# Binding a greasy helix face ringed by charge: a helical minibinder on a transcription activator effector binding domain

## The chemical problem of the site

The target is a transcription activator effector binding domain from Bacillota, and the binder is a helical minibinder of 91 residues. The sequence of the target may be one domain of a longer protein.

Target sequence: MIESGKEFIMENVLSLRKKMTQKELDNQLEKIGEFLQNNGATQAGPIVTVTFGIETKEREPLLDMEILVPMDKELELSGDYVFKPLFRITNAVYARHKGNPADLQRTYNEMILFIQENNLQQITVGYNVLINEPMPGLTLDDMIIDVYIGINPNIL

Starting design of the binder: SKFKFLTLVILLMKLGLLPDEDLKEVVEFFLDGGADDEEKIEELIEKFEKNGNDKVAELVRAMIEFFKEHPEFKDLYDEAFDHFLEKIKRR

The predicted pose of the binder on its target:
Amino acid sequence: MIESGKEFIMENVLSLRKKMTQKELDNQLEKIGEFLQNNGATQAGPIVTVTFGIETKEREPLLDMEILVPMDKELELSGDYVFKPLFRITNAVYARHKGNPADLQRTYNEMILFIQENNLQQITVGYNVLINEPMPGLTLDDMIIDVYIGINPNIL
Amino acid sequence: SKFKFLTLVILLMKLGLLPDEDLKEVVEFFLDGGADDEEKIEELIEKFEKNGNDKVAELVRAMIEFFKEHPEFKDLYDEAFDHFLEKIKRR
């Protein structure tokens, strides 16, 4: 089911936005986990990923990506980490993707059709909200990714 | 950890964006145990690089390294691979 007029909010967010190869991304994700552990902070909600685009430099594809991690406390951040007291998506088209993450593009295609059929204007890329945490016995059928796409509020 | 799980999710999302022919080739490589055979790894990587598919080659390298370091996810990514092959056969 695809819905409009949805809102998503997180507080005390660690944000990392970089242009990265896949290997750099994998390393950066591990570093975020180590940083939180070393500073006594924990993830307080689902992790959000955002892809803004792809560029190629010297035959290497780079993803322009943001990783948003809600924390259970405020931390002083430095280097590549930016602290966001509040992260908010308003007036969004929303869908819940259940099952294999590799099928996520089908959910996006359905959301794009919904936006077109309702004469809406997309003003953001999609925000992927990873609902599940790793647990014993987790299967791909149990996986849930919520997707939010921001919509221009001034379109009648 | 939660962030290693996120890496798995991102790799699966990227795999799902491949054209069906590339997806089938990558999935069959992993299901046939290709990641344990250095000659098969080199063969697959060189094929994609020579064809200008640098994105696919990078993804395959990242998947091989990640799955060797994290065998705890084997059941999940084998489930994903079987799912893809089933869907491709139905088209």

The site on the target poses a mixed problem. One target helix offers a greasy strip, Leu25, Leu29, Ile32 and Leu36, which continues onto strand residues such as Leu63, Met65 and Leu130. Charged residues surround this strip: Lys23, Asp26 and Glu30 on the same helix, Arg59 at one edge, and Asp103, Arg106 and Asp141 at another. A binder must therefore bury apolar side chains in the middle and meet the right charge at the rim. In the starting design, helix 1 of the binder lies over the greasy strip, helix 4 runs past the target's Gln22 and Pro61, and helix 5 faces the target's Asn100 to Asp103 and Leu140. Nobody has measured the affinity of any binder described here; the structures and the verdicts on binding are all computed.

## Helix 1 over the Leu25–Leu29 strip, and its neighbor on helix 4

The first mutant carries Thr7Tyr, in the middle of binder helix 1. It is expected to be a far weaker binder, and the working design stays as it is. Thr7 is a small side chain resting against the target's Asp26. With tyrosine there, the model finds no settled placement for the binder, so the new contacts cannot be read and the cause of the loss stays open.

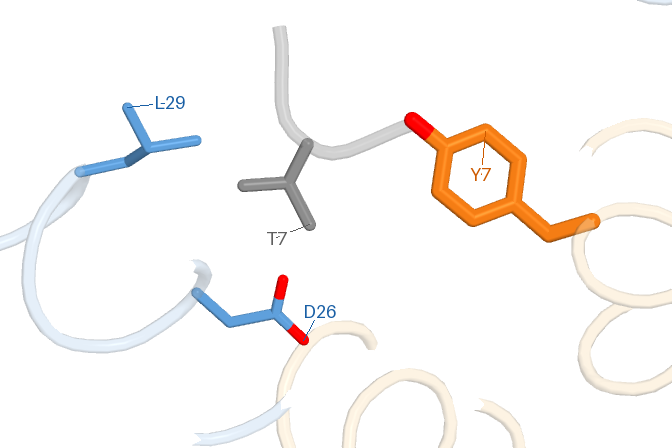
Close-up of Thr7Tyr, laid onto the earlier design's pose, near the target's Asp26 and Leu29, with the old side chain in gray, the new one in orange and the target's residues in blue. Here and below, any dashes link polar atoms that lie close in one sampled model; only those that persist from model to model count as bonds in the text.

The next mutation is Glu65Tyr, on binder helix 4. Predicted affinity is lower, and the working design is kept. Glu65 only grazes the target's Lys23, while Tyr65 makes an equally slight touch on the target's Asp26. A plausible reason is charge: glutamate suits a nearby lysine, and the neutral tyrosine gives that up.

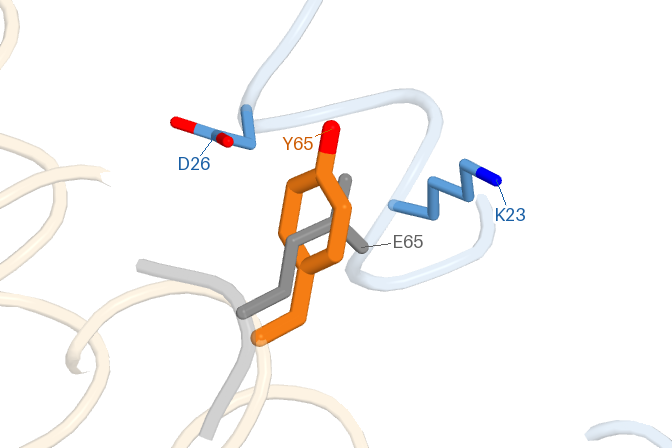
Close-up of Glu65Tyr, with the target's Lys23 and Asp26.

Phe3Met + Ile10Asn + Ala62Met changes two positions on helix 1 and one on helix 4. This triple mutant is predicted to impair binding severely, so it is set aside. In the working design, Phe3 fills a greasy hollow lined by the target's Leu29, Ile32, Gly33, Leu36, Ile47 and Val69, Ile10 lies against its Leu25 and Met65, and Ala62 sits beside its Gln22. The mutant has no reliable placement, so its own contacts are unknown. Putting polar asparagine among apolar residues may contribute, but the three mutations cannot be separated.

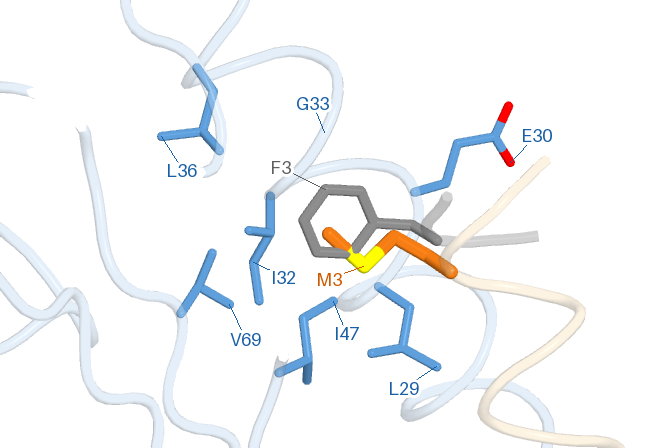
Close-up of Phe3Met, with the target's Leu29, Ile32, Gly33, Leu36, Ile47 and Val69 among the residues drawn.

## From the Gln22 turn to the Pro101–Leu140 corner

Thr7Tyr + Leu12Ile + Lys14Phe places three mutations along helix 1. The mutant is expected to be a far stronger binder, and it becomes the working design. Tyr7 now hydrogen-bonds to the backbone of the target's Gln22 and lies against Leu25, Asp26 and Leu29. Ile12 keeps the contact with the target's Pro101 and trades Leu140 for Ala102. Lys14, which had hydrogen-bonded to the target's Gln22, gives way to Phe14, which reaches Thr51, Leu63 and Met65. The gain may come from burying more aromatic surface against apolar residues. It belongs to the set, since Thr7Tyr by itself fares badly in the starting design.

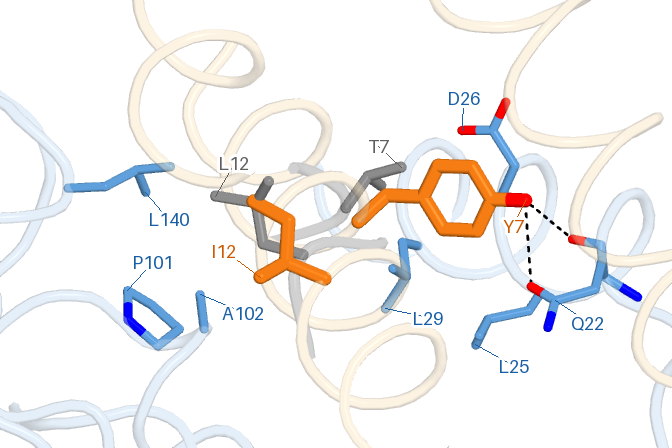
Close-up of Thr7Tyr and Leu12Ile, with the target's Gln22, Leu25, Asp26, Leu29, Pro101, Ala102 and Leu140.

Ile12Tyr tests the corner where helix 1 meets the target's Pro101 and Ala102. It is predicted to impair binding, and Ile12 stays. Tyr12 still touches Ala102 and picks up the target's Leu140, but loses Pro101. Nearby, binder residue Glu79 loses its hydrogen bond to the backbone of Leu140, while binder Lys87 gains a salt bridge with the target's Asp103. Tyrosine is probably too bulky for a spot that isoleucine fills neatly.

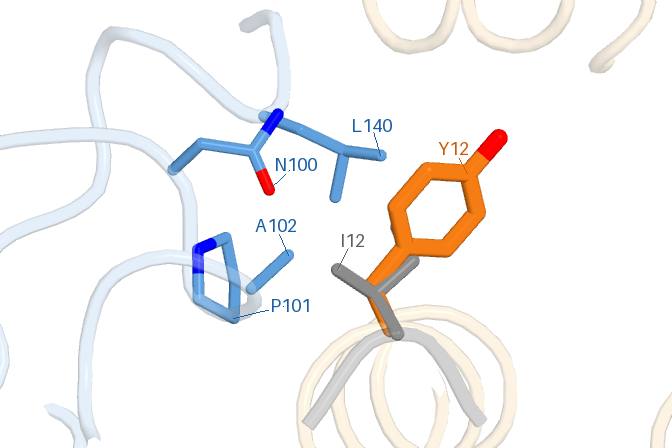
Close-up of Ile12Tyr, with the target's Asn100, Pro101, Ala102 and Leu140.

Glu65Phe returns to helix 4. Predicted affinity is far lower, so the mutation is not carried forward. In the working design Glu65 forms a salt bridge with the target's Lys23; Phe65 merely brushes the target's Gln22 and Glu60. Binder Phe3 also loses its contacts with the target's Ile32 and Gly33, although Tyr7 gains some with Gln22 and Leu63. As with tyrosine at this position, the likely cost is the missing negative charge beside Lys23.

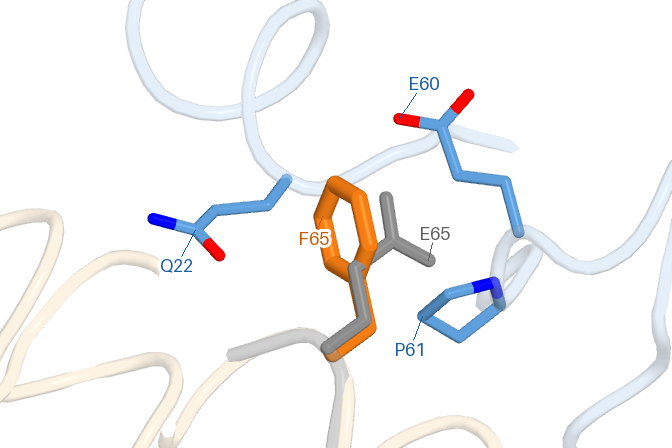
Close-up of Glu65Phe, with the old binder laid onto the new pose and the target's Gln22, Glu60 and Pro61 drawn.

## Helix 5 against Leu140, and helix 1 again

Ala80Trp puts the largest side chain in place of one of the smallest, on binder helix 5. The mutant is expected to be a weaker binder, and Ala80 remains. The alanine sits lightly among the target's Asn100, Ala102 and Leu140. Trp80 makes a fuller contact with Leu140, yet binder His83 lets go of the target's Asp103 and Glu79 loses its hydrogen bond to the backbone of Leu140. The bulk of the indole may disturb a closely fitted surface.

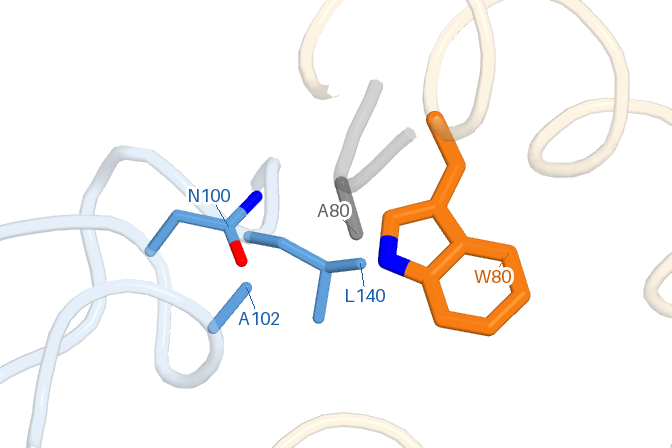
Close-up of Ala80Trp, with the target's Asn100, Ala102 and Leu140.

Phe5Leu + Tyr7Arg + Glu65Asp spans helices 1 and 4. Predicted affinity is lower, and none of the three is kept. Leu5 still reaches the target's Pro134 and Met143 and adds Leu130 and Leu138, but loses Leu140. Arg7 keeps the hydrogen bond to the backbone of Gln22 and adds one to its side chain, while its contact with the target's Asp26 goes. Asp65 hardly meets Lys23, and the salt bridge is lost. The shorter acid may reach Lys23 less well, though the share of each mutation is unknown.

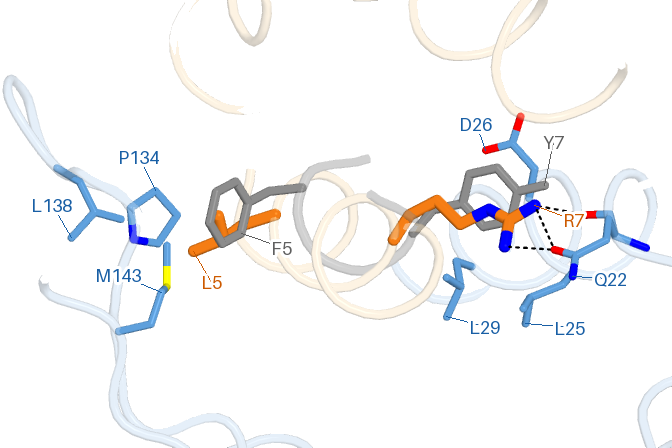
Close-up of Tyr7Arg and Phe5Leu, with the target's Gln22, Leu25, Asp26, Leu29, Pro134, Leu138 and Met143.

Glu69Asp shortens an acidic side chain farther along helix 4. Predicted affinity is essentially unchanged, and the working design keeps Glu69. The glutamate lies near the target's Asp26, a like charge, and Asp69 has no lasting contact with the target. The position is probably too peripheral for the small change in length to matter.

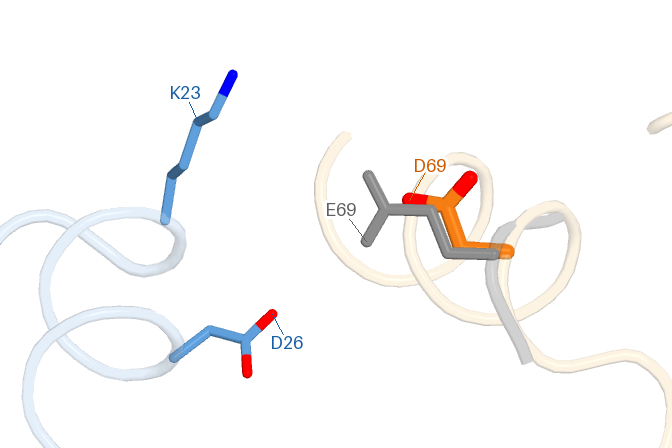
Close-up of Glu69Asp, with the target's Lys23 and Asp26.

Tyr7Leu isolates position 7 in the working design. It is predicted to impair binding, so Tyr7 stays. Leu7 still touches the target's Leu25 and Asp26, but the contact with Leu29 and the hydrogen bond to the backbone of Gln22 are gone. Binder Phe3 also loses Ile32 and Ile47. Leucine is apolar but cannot hydrogen-bond through its side chain, which may explain the loss.

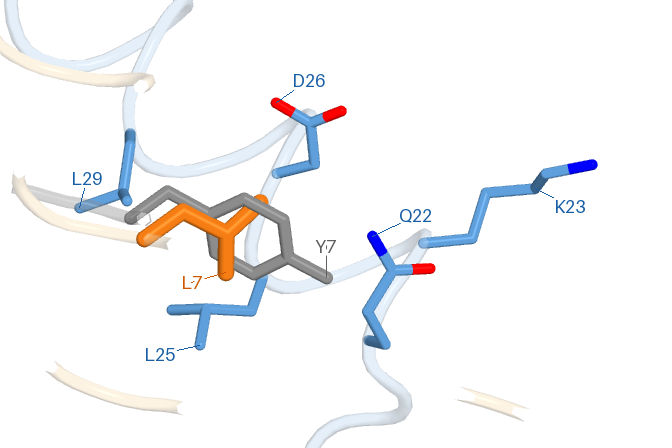
Close-up of Tyr7Leu, with the target's Gln22, Lys23, Leu25, Asp26 and Leu29.

Ile12Val + Met13Gln + Lys55Asn makes modest changes on helices 1 and 4. The computed binding is about the same, and the working design is retained. Val12 holds both Pro101 and Ala102 of the target, Gln13 keeps the contact with Leu104, and Asn55 still meets Pro61 though it no longer reaches Ile54. The set probably passes without effect because the side chains stay close enough in size to hold most of these contacts, although opposing effects could also cancel.

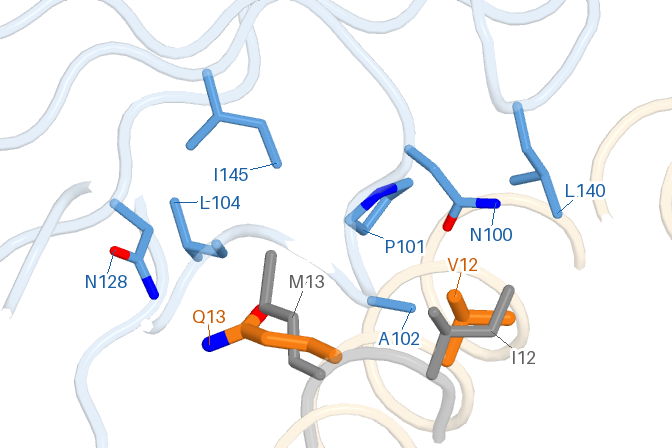
Close-up of Ile12Val and Met13Gln, with the target's Pro101, Ala102, Leu104 and Leu140 among the residues drawn.

## The Asp141 edge and the Arg59 rim

Glu79Ile, on helix 5, exchanges an acid for an apolar side chain. It is predicted to improve binding, and the mutant becomes the working design. Glu79 hydrogen-bonds to the target's Thr139 and to the backbone of Leu140 and Asp141, but its negative charge lies close to that of Asp141. Ile79 makes no lasting contact of its own. Binder Ile12 and Ala80 gain contact with Leu140, while His83 loses the target's Asn100 and Asp103. Relief from the repulsion at Asp141 is a possible reason; the tally of contacts alone would not foretell a gain.

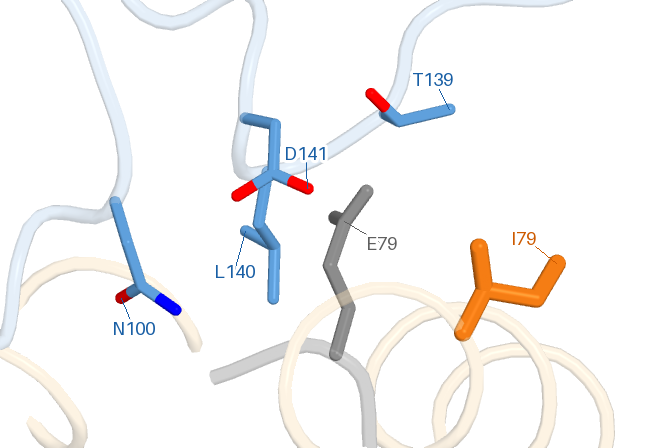
Close-up of Glu79Ile, with the target's Asn100, Thr139, Leu140 and Asp141.

Asp54Tyr lies near the start of helix 4, at the target's Arg59. The mutant is expected to be a weaker binder, and Asp54 is kept. Aspartate forms a salt bridge with Arg59; Tyr54 remains beside it and hydrogen-bonds to it, but brings no charge. Binder Phe5 also loses Leu140, and binder Phe81 loses Asn100 and Ala102. The missing charge pair is the simplest explanation.

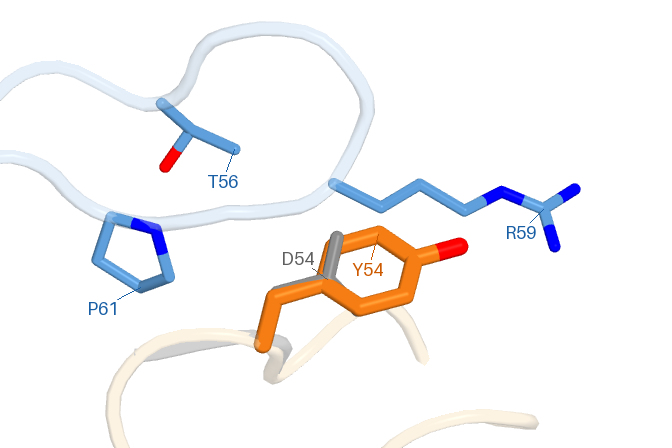
Close-up of Asp54Tyr, with the target's Thr56, Arg59 and Pro61.

Lys2Ser + Asp54Tyr + Lys55Ile repeats that tyrosine in new company. Predicted affinity does not move appreciably, and the working design stands. Ser2 keeps the target's Pro134 but loses the hydrogen bond that Lys2 makes to Gln43. Tyr54 touches Arg59 and now Pro61, and Ile55 covers Ile54 and Pro61 just as Lys55 does. The added apolar contact at Pro61 may offset the lost salt bridge, but the set does not show which partner mutation matters.

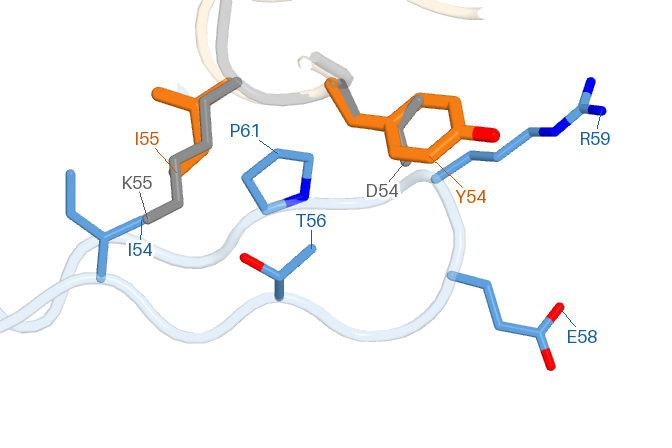
Close-up of Lys55Ile and Asp54Tyr, with the target's Ile54, Thr56, Arg59 and Pro61 among the residues drawn.

Lys2Ser + Phe5Leu + Ile79Gln joins the start of helix 1 to helix 5. This combination is predicted to impair binding, and it is dropped. Ser2 has only faint contact with the target, without the hydrogen bond to Gln43. Leu5 gains Leu130 and Asn132 but gives up Leu140. Gln79 meets Thr139 and Leu140 and hydrogen-bonds to the latter's backbone, yet binder Val9 loses Met143 and Ile10 loses Thr49 and Met65. Weaker apolar cover along helix 1 may be to blame, with no single mutation identified.

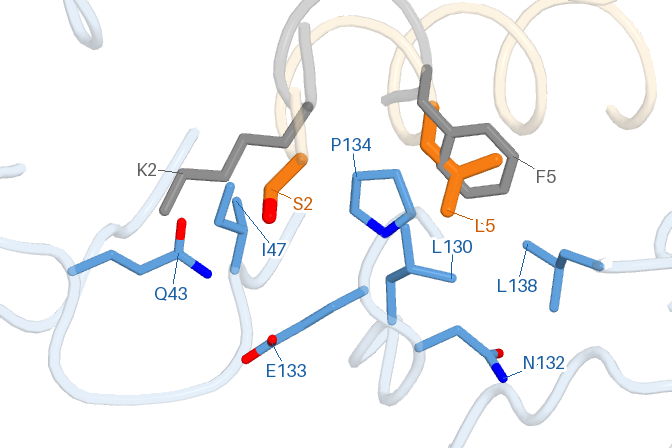
Close-up of Phe5Leu and Lys2Ser, with the target's Gln43, Ile47, Leu130, Asn132, Glu133, Pro134 and Leu138.

## Pro61, the core of helix 1 and the outer charges

Lys55Ile now stands alone on helix 4. It leaves predicted affinity about where it was, and Lys55 remains. Both side chains lie against the target's Ile54 and Pro61. Lysine has no charged partner here, so its long carbon chain probably does much the same work as isoleucine.

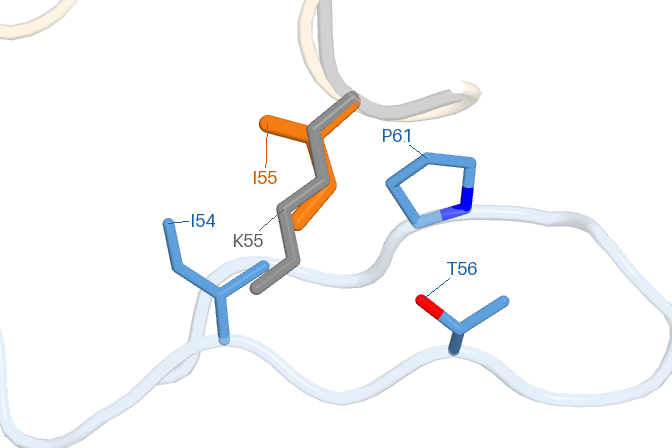
Close-up of Lys55Ile, with the target's Ile54, Thr56 and Pro61.

Leu6Ser + Ile10Pro + Lys55Tyr strikes the center of helix 1 and the Pro61 contact together. Predicted affinity is far lower, and the working design is unchanged. Leu6 covers the target's Leu29, Ile47 and Leu130, and Ile10 covers its Leu25, Thr49 and Met65. In the mutant the whole binder sits differently: Ser6 and Tyr55 have no lasting contact, and Pro10 lies near the target's Leu104 and Tyr108. Proline is poorly tolerated within helices, which may underlie the shift, but the mutations are not tested apart.

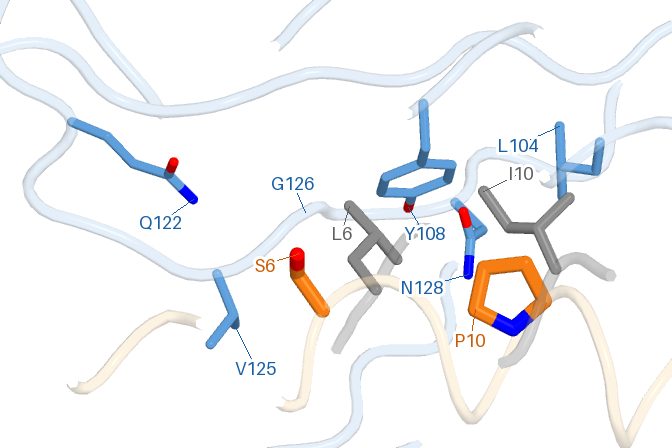
Close-up of Ile10Pro and Leu6Ser, with the old binder laid onto the new pose and the target's Leu104, Tyr108, Gln122, Val125, Gly126 and Asn128 drawn.

Glu49Asp + Glu65Asn + Arg91Gln alters helix 3, helix 4 and the binder's last residue. The mutant is expected to be a far weaker binder, and it is not adopted. The backbone of Glu49 hydrogen-bonds to the target's Arg59, Glu65 pairs with Lys23, and Arg91 pairs with Asp103 despite the like charge of nearby Arg106. None of the replacements keeps a steady contact. Losing two salt bridges at once is a reasonable explanation, though the shares remain unresolved.

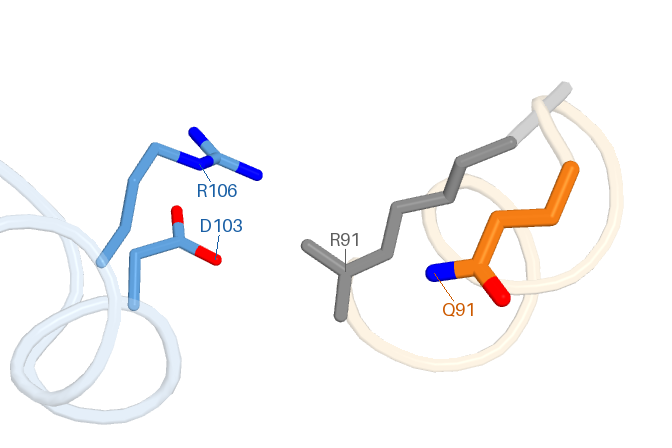
Close-up of Arg91Gln, with the target's Asp103 and Arg106.

## The final complex

The best design overall is the working design that carries Thr7Tyr, Leu12Ile, Lys14Phe and Glu79Ile. It is expected to be a far stronger binder than the starting design.

Final design of the binder: SKFKFLYLVILIMFLGLLPDEDLKEVVEFFLDGGADDEEKIEELIEKFEKNGNDKVAELVRAMIEFFKEHPEFKDLYDIAFDHFLEKIKRR

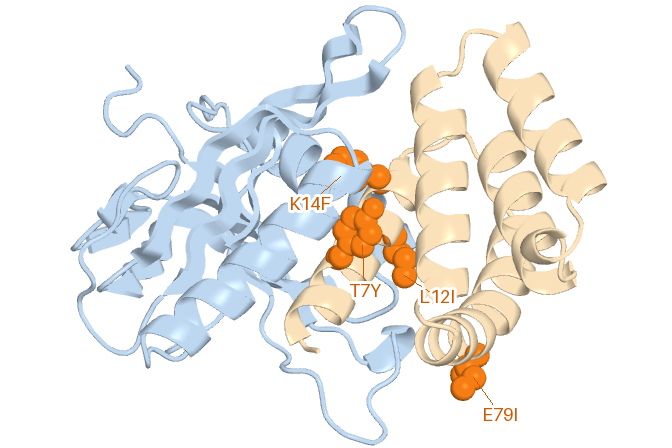
The whole final complex, with the target in pale blue, the binder in pale orange and the side chains that differ from the starting design as orange spheres.

## What this target wants from a binder

The predictions favor a first helix that is apolar where it faces the target. Phe3, Leu6 and Ile10 cover the strip from Leu25 to Ile47 and Met65, and the mutants that replace them with methionine, serine, asparagine or proline fare much worse, though always in combinations. Phe5 appears preferable to leucine near Pro134 and Leu140, with the same reservation. Phe14 suits the apolar patch of Leu63 and Met65, but its gain is seen only alongside Tyr7 and Ile12.

Position 7 favors a side chain that is both aromatic and able to hydrogen-bond, at least once the other helix 1 mutations are present: tyrosine does better than leucine there, yet fails alone in the starting design. Position 12 favors a compact aliphatic residue against Pro101 and Ala102; tyrosine is worse, and valine passes within a neutral set. Ala80 is best left small.

At the rim, the predictions favor opposite charges. Glu65 facing Lys23 is the clearest case, since both aromatic replacements cost affinity when tried singly, and the sets containing aspartate or asparagine also lose. Asp54 facing Arg59 is preferred to tyrosine alone, although one combination makes up for the change. Arg91 facing Asp103 looks useful, but is tested only with other mutations. Near Asp141 an acid is best avoided: isoleucine at position 79 is predicted to be better than glutamate, while glutamine is tried only in a losing set.

Some positions leave room. Lysine and isoleucine are nearly equivalent at position 55, beside Pro61, and glutamate and aspartate are at position 69. Such sites can be tuned for other needs, while the apolar face of helix 1 and the charge pairs around it deserve the most protection.